Recognition of a Dabb family protein by a nanobody

The site on this Dabb family protein, from a Planctomycetota bacterium, poses a problem of mixed chemistry. Its helices and strands place greasy side chains, which favor burial, close to acidic ones, which are costly to strip of water without a polar partner. A binder must accommodate both. The structures and effects described here are a model's predictions, plausible but untested by experiment.

The target sequence is: MSLEPFHHIVLFRVREGITLERVRRAREALAALVETLPGVRDFTVTENIAKEHDGYKLALISSFEDKRAYDIFARHPESMAVLEEFMSEVAEDHLVVQGSGS

The starting nanobody is: QVQLVESGGGLVQPGGSLRLSCAASGFISSNTVMGWYRQAPGKQRELVARFYGEGYTYYADSVKGRFTISGDNAKNTVYLQMNSLKPEDTAVYYCNAREPEDVFSKDSTNYWGQGTQVTVSS

This is the structural model for those sequences.
């Protein structure tokens, strides 16, 4: 019934001293995973190049066919392991934006 | 109501091994992840290892290569094999079960065991 994509965006503040290599490993693991998952439309982890970013230097920008596709991703054991390590060791904090719509 | 029952702690010499077990009773959702924390006297409780599923685990740097976490989903049980134990591993080890809505949730339900003492001394 729903034809609207589900959008999921996360902005991260990164702890001091964290290398781009550490971030790249997490990005690559997530990218490989999402290629095997159903309903992922777009999935990108990118540097925030805006001059005024209030410390939010990194963004996960993604969209899914619907909320169920998002839930499969967000609850997948590999997603949870990679992101838990990222949240505990790399991210200082994060802000989630979610919505449905074109 | 969820209860966590821990076992396997004790006194061991440096270089020795111990295996901790934790079984959850009561209803556990499929989103629940189990793991181990530890707390030494005067220190903050720290995450040691967490089990997300077969082949998907987390380890603190201080225990990588020495500790192995595993799980048995049929029994709602998680194990921590601790090898090459050092005096600095001395702590109360707590089993934890965390039930978030998803990996990005800041709100989650946490269940804790009573703790089991691990002491590494000659």
């Amino acid at each position: 019934m729903s034809l609207e994509p589900f959008h999921h965006i996360v902005l991260f503040r990164v702890r001091e001293g964290i290398t781009l290599e550490r971030v790249r490993r997490a990005r690559e693991a997530l990218a490989a995973l999402v290629e095997t998952l159903p309903g992922v439309r777009d999935f990108t982890v990118t540097e925030n190049i805006a001059k005024e970013h209030d410390g939010y230097k990194l963004a996960l920008i993604s969209s899914f066919e619907d909320k169920r596709a998002y839930d499969i991703f967000a609850r997948h054991p590999e997603s949870m392991a990679v992101l838990e390590e990222f949240m505990s060791e790399v991210a200082e904090d994060h802000l989630v934006v979610q919505g449905s719509g074109s | 109501q969820v209860q966590l029952v821990e076992s396997g702690g004790g006194l061991v010499q440096p270089g020795g091994s111990l295996r901790l077990s934790c079984a959850a009773s009561g209803f556990i959702s499929s989103n629940t992840v189990m793991g181990w924390y530890r707390q030494a006297p005067g220190k903050q409780r720290e995450l040691v290892a967490r089990f997300y599923g077969e082949g998907y685990t987390y380890y603190a740097d201080s225990v990588k290569g020495r500790f192995t976490i595993s799980g048995d989903n049929a029994k709602n049980t998680v194990y921590l094999q601790m090898n090459s134990l050092k005096p600095e591993d001395t702590a109360v080890y707590y089993c934890n079960a965390r039930e978030p809505e998803d990996v990005f949730s800041k709100d989650s339900t946490n269940y804790w065991g009573q703790g089991t003492q691990v002491t590494v001394s000659s």

Residues are numbered sequentially along each chain, without an antibody numbering scheme. At the outset, the binder's CDR2 loop lies along the target helix bearing Pro77, Met80 and Glu84, while CDR3 reaches from the helices to the strands. Each variant is made from the reference, the best design so far, and compared with it.

When Arg98→Asn is introduced into CDR3 of the starting design, predicted binding is weakened. Arg98 forms a salt bridge with the target's Glu84, and the variant has no reliable bound position. Asparagine is short and neutral, so the lost charge pairing may matter in this setting, where no other CDR3 residue bridges to Glu84. The reference stands.

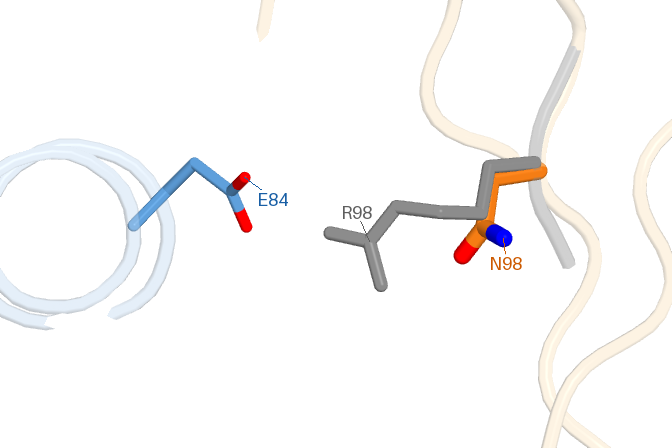
Arg98→Asn overlaid on the reference pose near Glu84, with the old side chain gray, the new one orange and the target blue. Here and below, any dashes link polar atoms that lie close in one sampled model; some don't hold up in repeat predictions, and the text doesn't count them.

As a result of Asn31→Arg in CDR1, computed affinity roughly holds. Asn31 only grazes the target's Arg75. The model cannot place the variant with confidence, so contacts do not explain the tie, and the mutation is set aside.

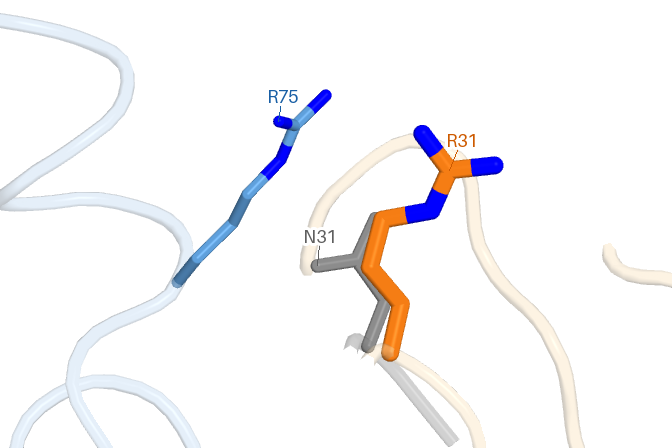
Asn31→Arg beside the target's Arg75.

The binder is next altered by Tyr58→Arg in CDR2, and its predicted grip tightens greatly. The tyrosine rests against the target's Glu85 and hydrogen-bonds to Glu89, whereas the arginine forms a salt bridge with Glu85. A close approach of like charges, between the binder's framework Asp61 and the target's Glu89, also disappears. The gain could come from the new pairing, the relieved repulsion or simply the removal of the ring. This variant becomes the reference.

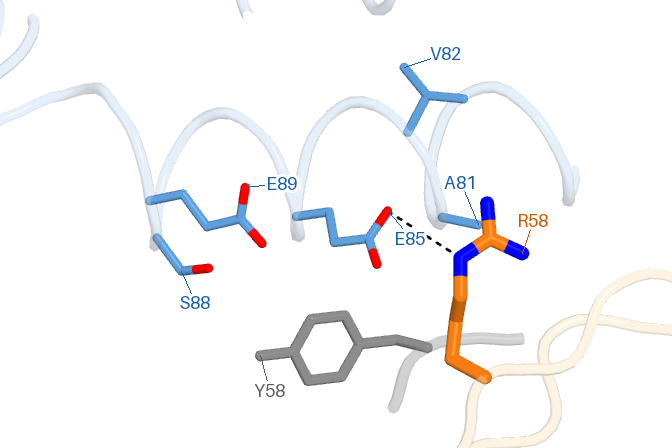
Tyr58→Arg near the target's Glu85, Ser88 and Glu89.

Think of Val33→Ile in CDR1 with Tyr52→Lys in CDR2 as a large predicted downgrade. Val33 touches the target's Met80, while Tyr52 lies across Pro77, Met80, Ala81 and Glu84 and hydrogen-bonds to the last. No dependable pose survives. A flexible lysine probably substitutes poorly for a broad ring, though the larger isoleucine may share the blame. Neither is kept.

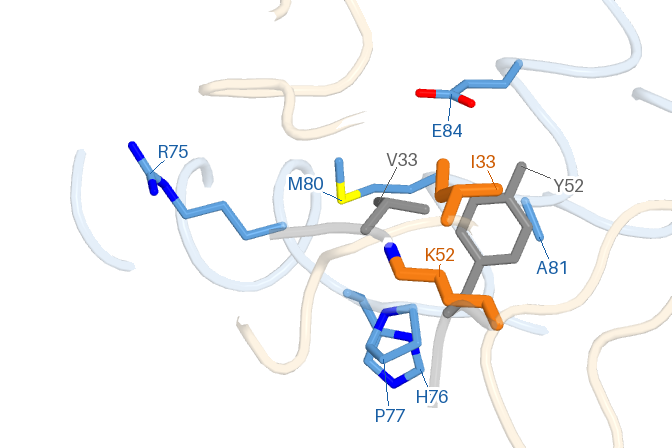
Val33→Ile and Tyr52→Lys near the target's Pro77, Met80, Ala81 and Glu84.

Against the reference, Arg50→Met with Gly53→Gln, both in CDR2, is predicted to give a far poorer binder. Arg50 makes a salt bridge with the target's Glu84, but methionine finds no lasting contact. Gln53 leans on the target's Pro77, which glycine scarcely reaches. That added packing seems small compensation for the lost charge pair, and both mutations are dropped.

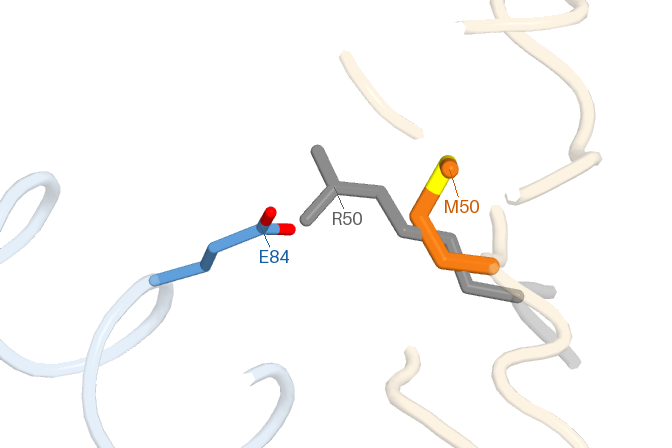
Arg50→Met beside the target's Glu84.

The calculations indicate that Arg50→Gly alone strongly disfavors complex formation. The bridge to the target's Glu84 goes, and with it any well-defined placement. Glycine may also loosen the binder's backbone, but the loss it shares with methionine suggests that this position needs its positive charge. Arg50 stays.

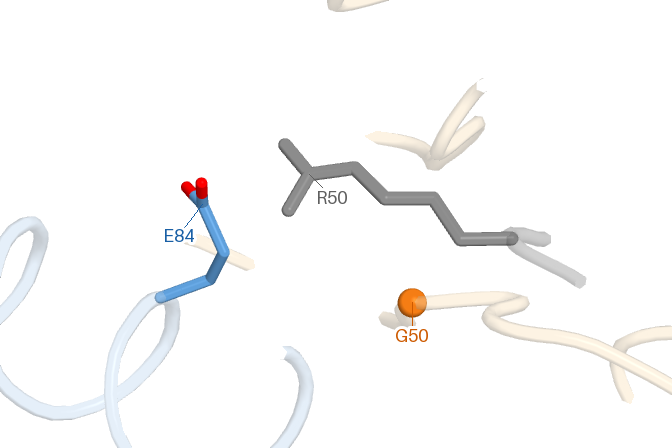
Arg50→Gly beside the target's Glu84.

When Tyr56→His in CDR2 is introduced with Asp102→Thr and Phe104→Met in CDR3, predicted binding is greatly weakened. His56 preserves the packing on the target's Pro77 and Glu78 and adds a hydrogen bond to Glu78. Thr102, however, loses the aspartate's hydrogen bond to the target's Tyr70. Phe104 nestles among the target's His8, Val10, Leu60, Phe73, Leu83 and Met87, with a backbone hydrogen bond to His94; methionine retains only His8. The CDR3 changes are the likelier cause, since a slender chain cannot fill a pocket as a ring does. The variant is discarded.

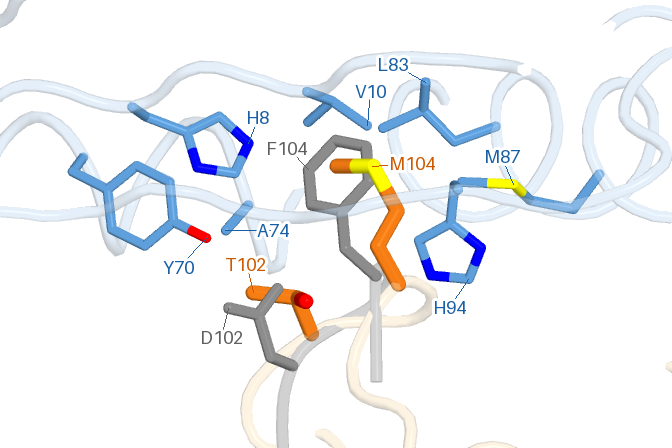
Phe104→Met and Asp102→Thr among the target's His8, Val10, Tyr70, Leu83 and Met87.

As a result of Gly53→Tyr, Asp102→Trp and Lys106→Ser, expected affinity falls steeply. In the reference, Lys106 of CDR3 pairs with the target's Asp93, lies against His94 and hydrogen-bonds to its backbone. Serine lacks both the reach and the charge, while the new rings may crowd the target's Pro77 and Tyr70. With no trustworthy pose, these remain conjectures, and nothing is retained.

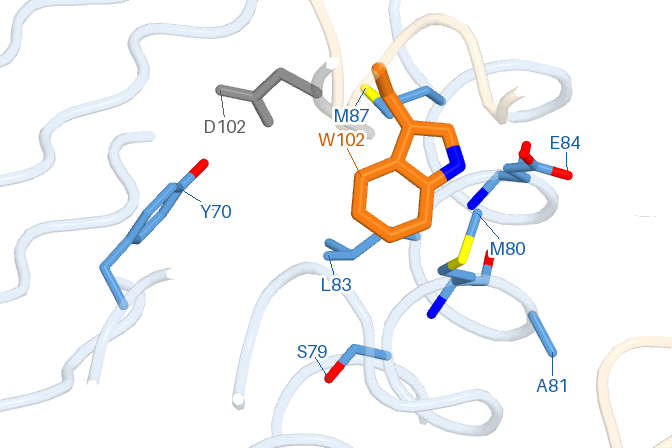
Asp102→Trp overlaid on the reference pose, with the target's Tyr70, Met80 and Leu83.

The binder is altered by Asp102→Ala and Phe104→Gly, and its modelled grip loosens greatly. The pair removes the group that hydrogen-bonds to the target's Tyr70 and the ring that fills its nonpolar pocket. The model finds no convincing complex. Either loss could be responsible, and the reference is unchanged.

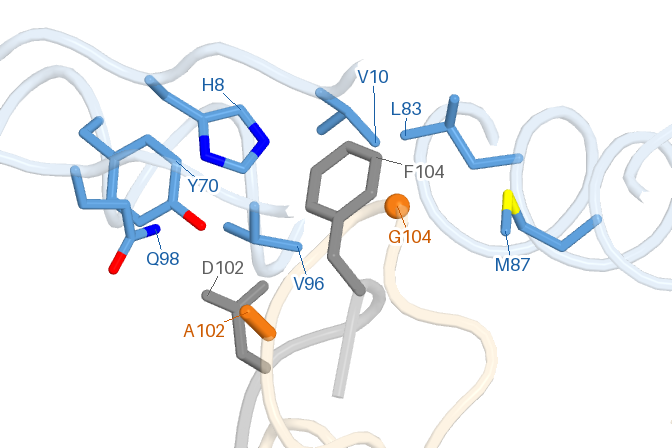
Asp102→Ala and Phe104→Gly near the target's His8, Val10, Tyr70 and Met87.

Think of Pro100→Lys in CDR3 as a predicted upgrade. Proline merely brushes the target's Met80, whereas lysine reaches Glu84 and forms a salt bridge. A marginal contact thus gives way to a complementary charge, which plausibly explains the gain, although removing proline also frees the backbone. Lys100 is carried forward.

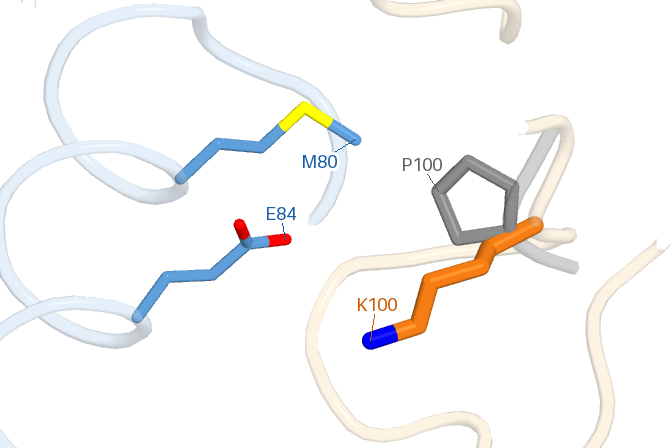
Pro100→Lys near the target's Met80 and Glu84.

Against this new reference, Asn31→Thr is predicted to leave binding about the same. Threonine sits more fully against the target's Arg75 than asparagine does, but the extra contact brings no evident benefit. Asn31 remains.

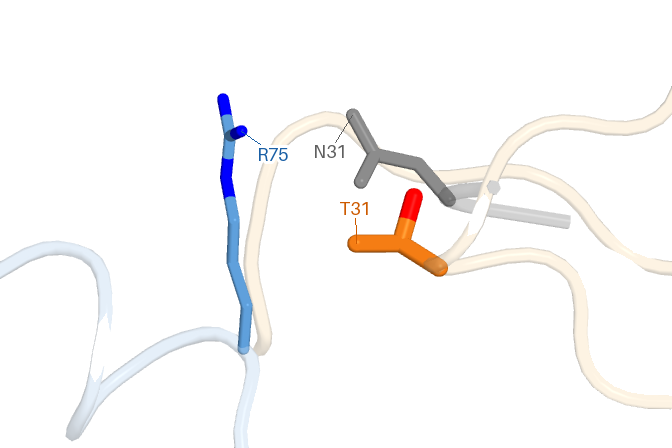
Asn31→Thr beside the target's Arg75.

The calculations indicate that Glu54→Gly in CDR2 with Asp107→Ile in CDR3 favors complex formation. Neither position touches the target steadily before or after, so contacts offer no explanation. Shedding negative charge near an acidic surface might help, as might altered loop shape. Both mutations enter the reference.

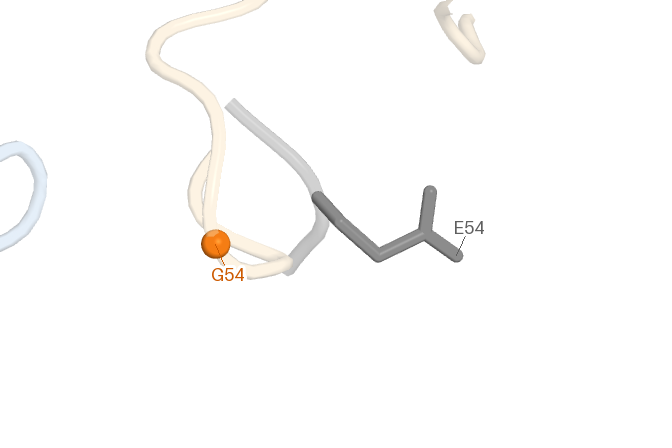
Glu54→Gly, with no target residue close enough to be drawn.

When Tyr52→Asp, Gly53→Val and, in CDR3, Glu101→Arg are introduced, predicted binding is much weakened. The reference has Tyr52 spread over the target helix and a backbone hydrogen bond from Glu101 to the target's Arg75. The variant cannot be placed reliably. Besides losing the ring, it would probably bring Asp52 toward the target's Glu84 and Arg101 toward Arg75, both meetings of like charges. It is set aside.

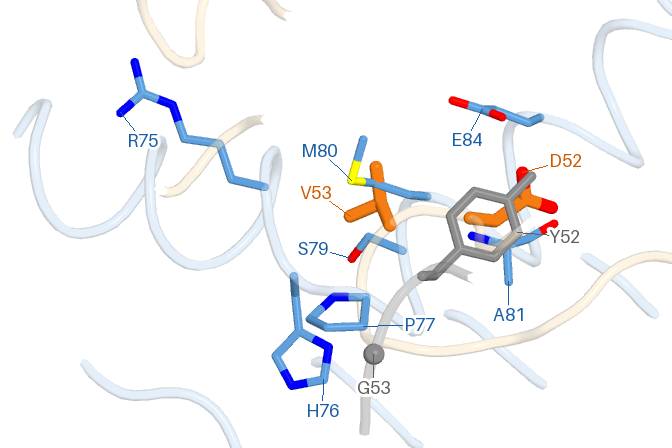
Tyr52→Asp and Gly53→Val overlaid on the reference pose near the target's Pro77, Met80 and Glu84.

As a result of Arg50→Met, Tyr52→His and Asp102→Ser, computed affinity drops sharply. These residues normally engage the target's Glu84, the helix face around Met80, and Tyr70, respectively. No credible pose remains. Losing Arg50 might suffice, given the earlier variants, so little is learned about histidine or serine. None is adopted.

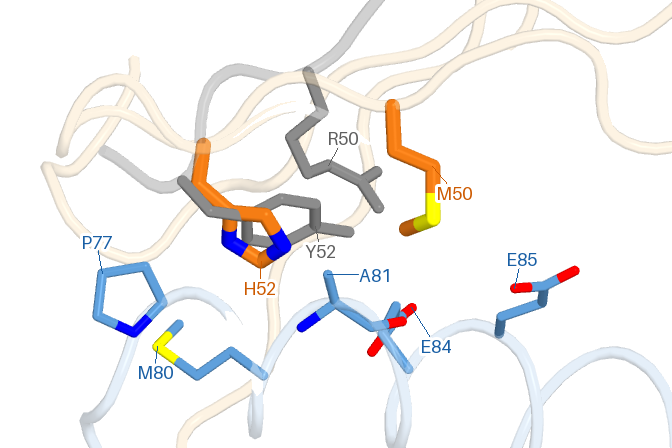
Arg50→Met and Tyr52→His near the target's Pro77, Met80 and Glu84.

The binder is altered once more by Asn31→Thr, now with Gly54 and Ile107 present, and its predicted grip stays much as it was. Threonine again settles against the target's Arg75, suggesting that closer packing here counts for little. The reference keeps asparagine.

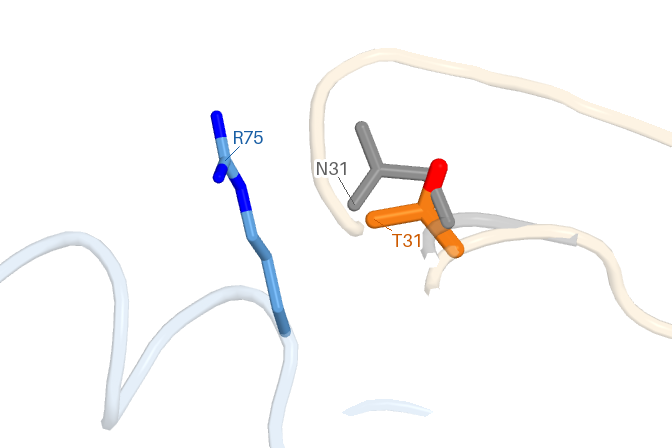
Asn31→Thr next to the target's Arg75.

Think of Arg58→Ser as a roughly neutral mutation in the model. In the present reference, Arg58 hydrogen-bonds to the target's Ser88 instead of bridging to Glu85, and serine makes no persistent contact. The arginine's own interactions therefore seem dispensable by now, and its earlier benefit may have owed much to displacing tyrosine. Arg58 is nevertheless left in place.

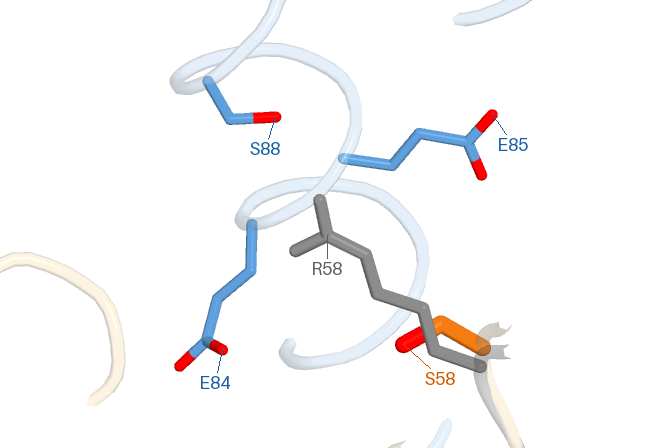
Arg58→Ser near the target's Glu84, Glu85 and Ser88.

Against the reference, Tyr56→Asn with Arg98→Glu and Thr109→Ile is predicted to give a better binder. Asn56 still packs on the target's Pro77 and Glu78 but loses the hydrogen bond that tyrosine now makes to Glu78. Glu98 trades a salt bridge with the target's Glu84 for a like-charge approach, and position 109 in CDR3 has no steady target contact either way. These contacts do not account for the gain. Lys100, absent when Arg98→Asn was tested, may now make the arginine unnecessary. All three mutations are carried forward.

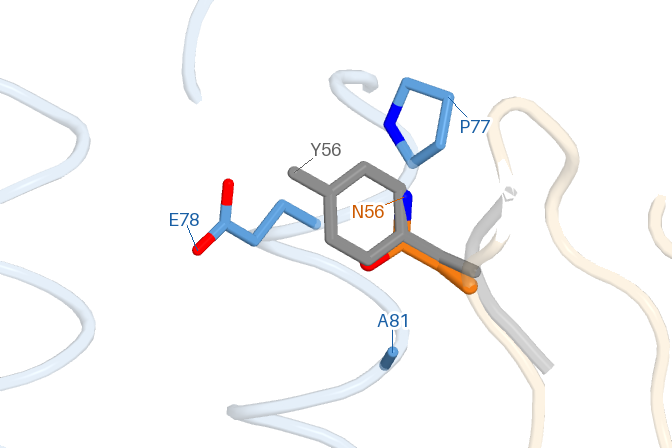
Tyr56→Asn near the target's Pro77, Glu78 and Ala81.

The calculations indicate that Tyr52→Met with Asp102→Glu strongly disfavors complex formation. Methionine lacks the ring that covers the target's Pro77, Met80 and Ala81 and the hydroxyl suited to Glu84. Glutamate keeps its charge but may be too long to fit against the target's Tyr70 and Ala74. The pose becomes uncertain, the causes cannot be separated, and the reference stands.

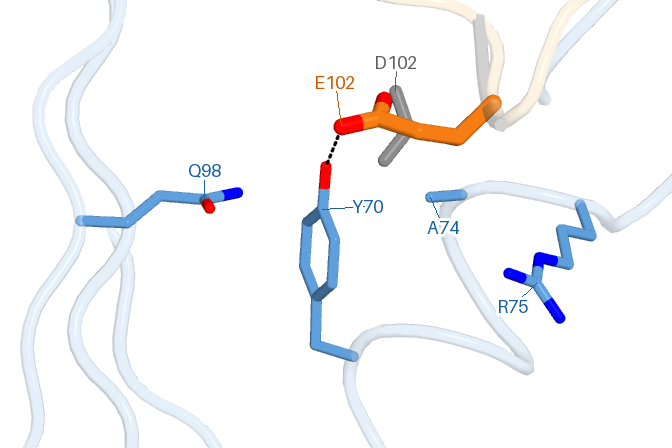
Asp102→Glu near the target's Tyr70, Ala74 and Arg75.

The best design overall carries Glu54→Gly, Tyr56→Asn, Tyr58→Arg, Arg98→Glu, Pro100→Lys, Asp107→Ile and Thr109→Ile. It is predicted to bind far better than the starting nanobody, with a confidently modelled interface.

Its sequence is: QVQLVESGGGLVQPGGSLRLSCAASGFISSNTVMGWYRQAPGKQRELVARFYGGGNTRYADSVKGRFTISGDNAKNTVYLQMNSLKPEDTAVYYCNAEEKEDVFSKISINYWGQGTQVTVSS

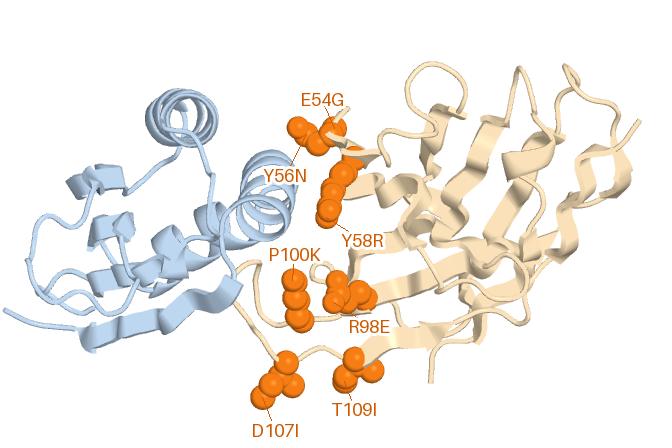
The final complex, with the target pale blue, the binder pale orange and the side chains that differ from the start as orange spheres.

For this target, the predictions favor positive charge directed at Glu84, supplied by the binder's Arg50 and Lys100. They also favor an aromatic ring with a hydrogen-bonding tip at binder position 52, a nonpolar ring at 104 for the pocket around the target's Val10, Phe73 and Leu83, and a short carboxylate at 102 for its Tyr70. The binder's Val33 and Val103 cover the target's Met80, and Lys106 complements its Asp93. Support for Tyr52, Asp102, Phe104 and Lys106 comes from their contacts and from combined mutations, so their individual weights are uncertain.

Binder positions 31 and 56 appear more tolerant, and 58 accepts arginine or serine, with arginine predicted to be far preferable to tyrosine. The changes the predictions discourage are removing the charge at 50, shrinking the rings at 52 and 104, replacing Asp102, and giving up Arg98 before Lys100 is there to meet the target's Glu84.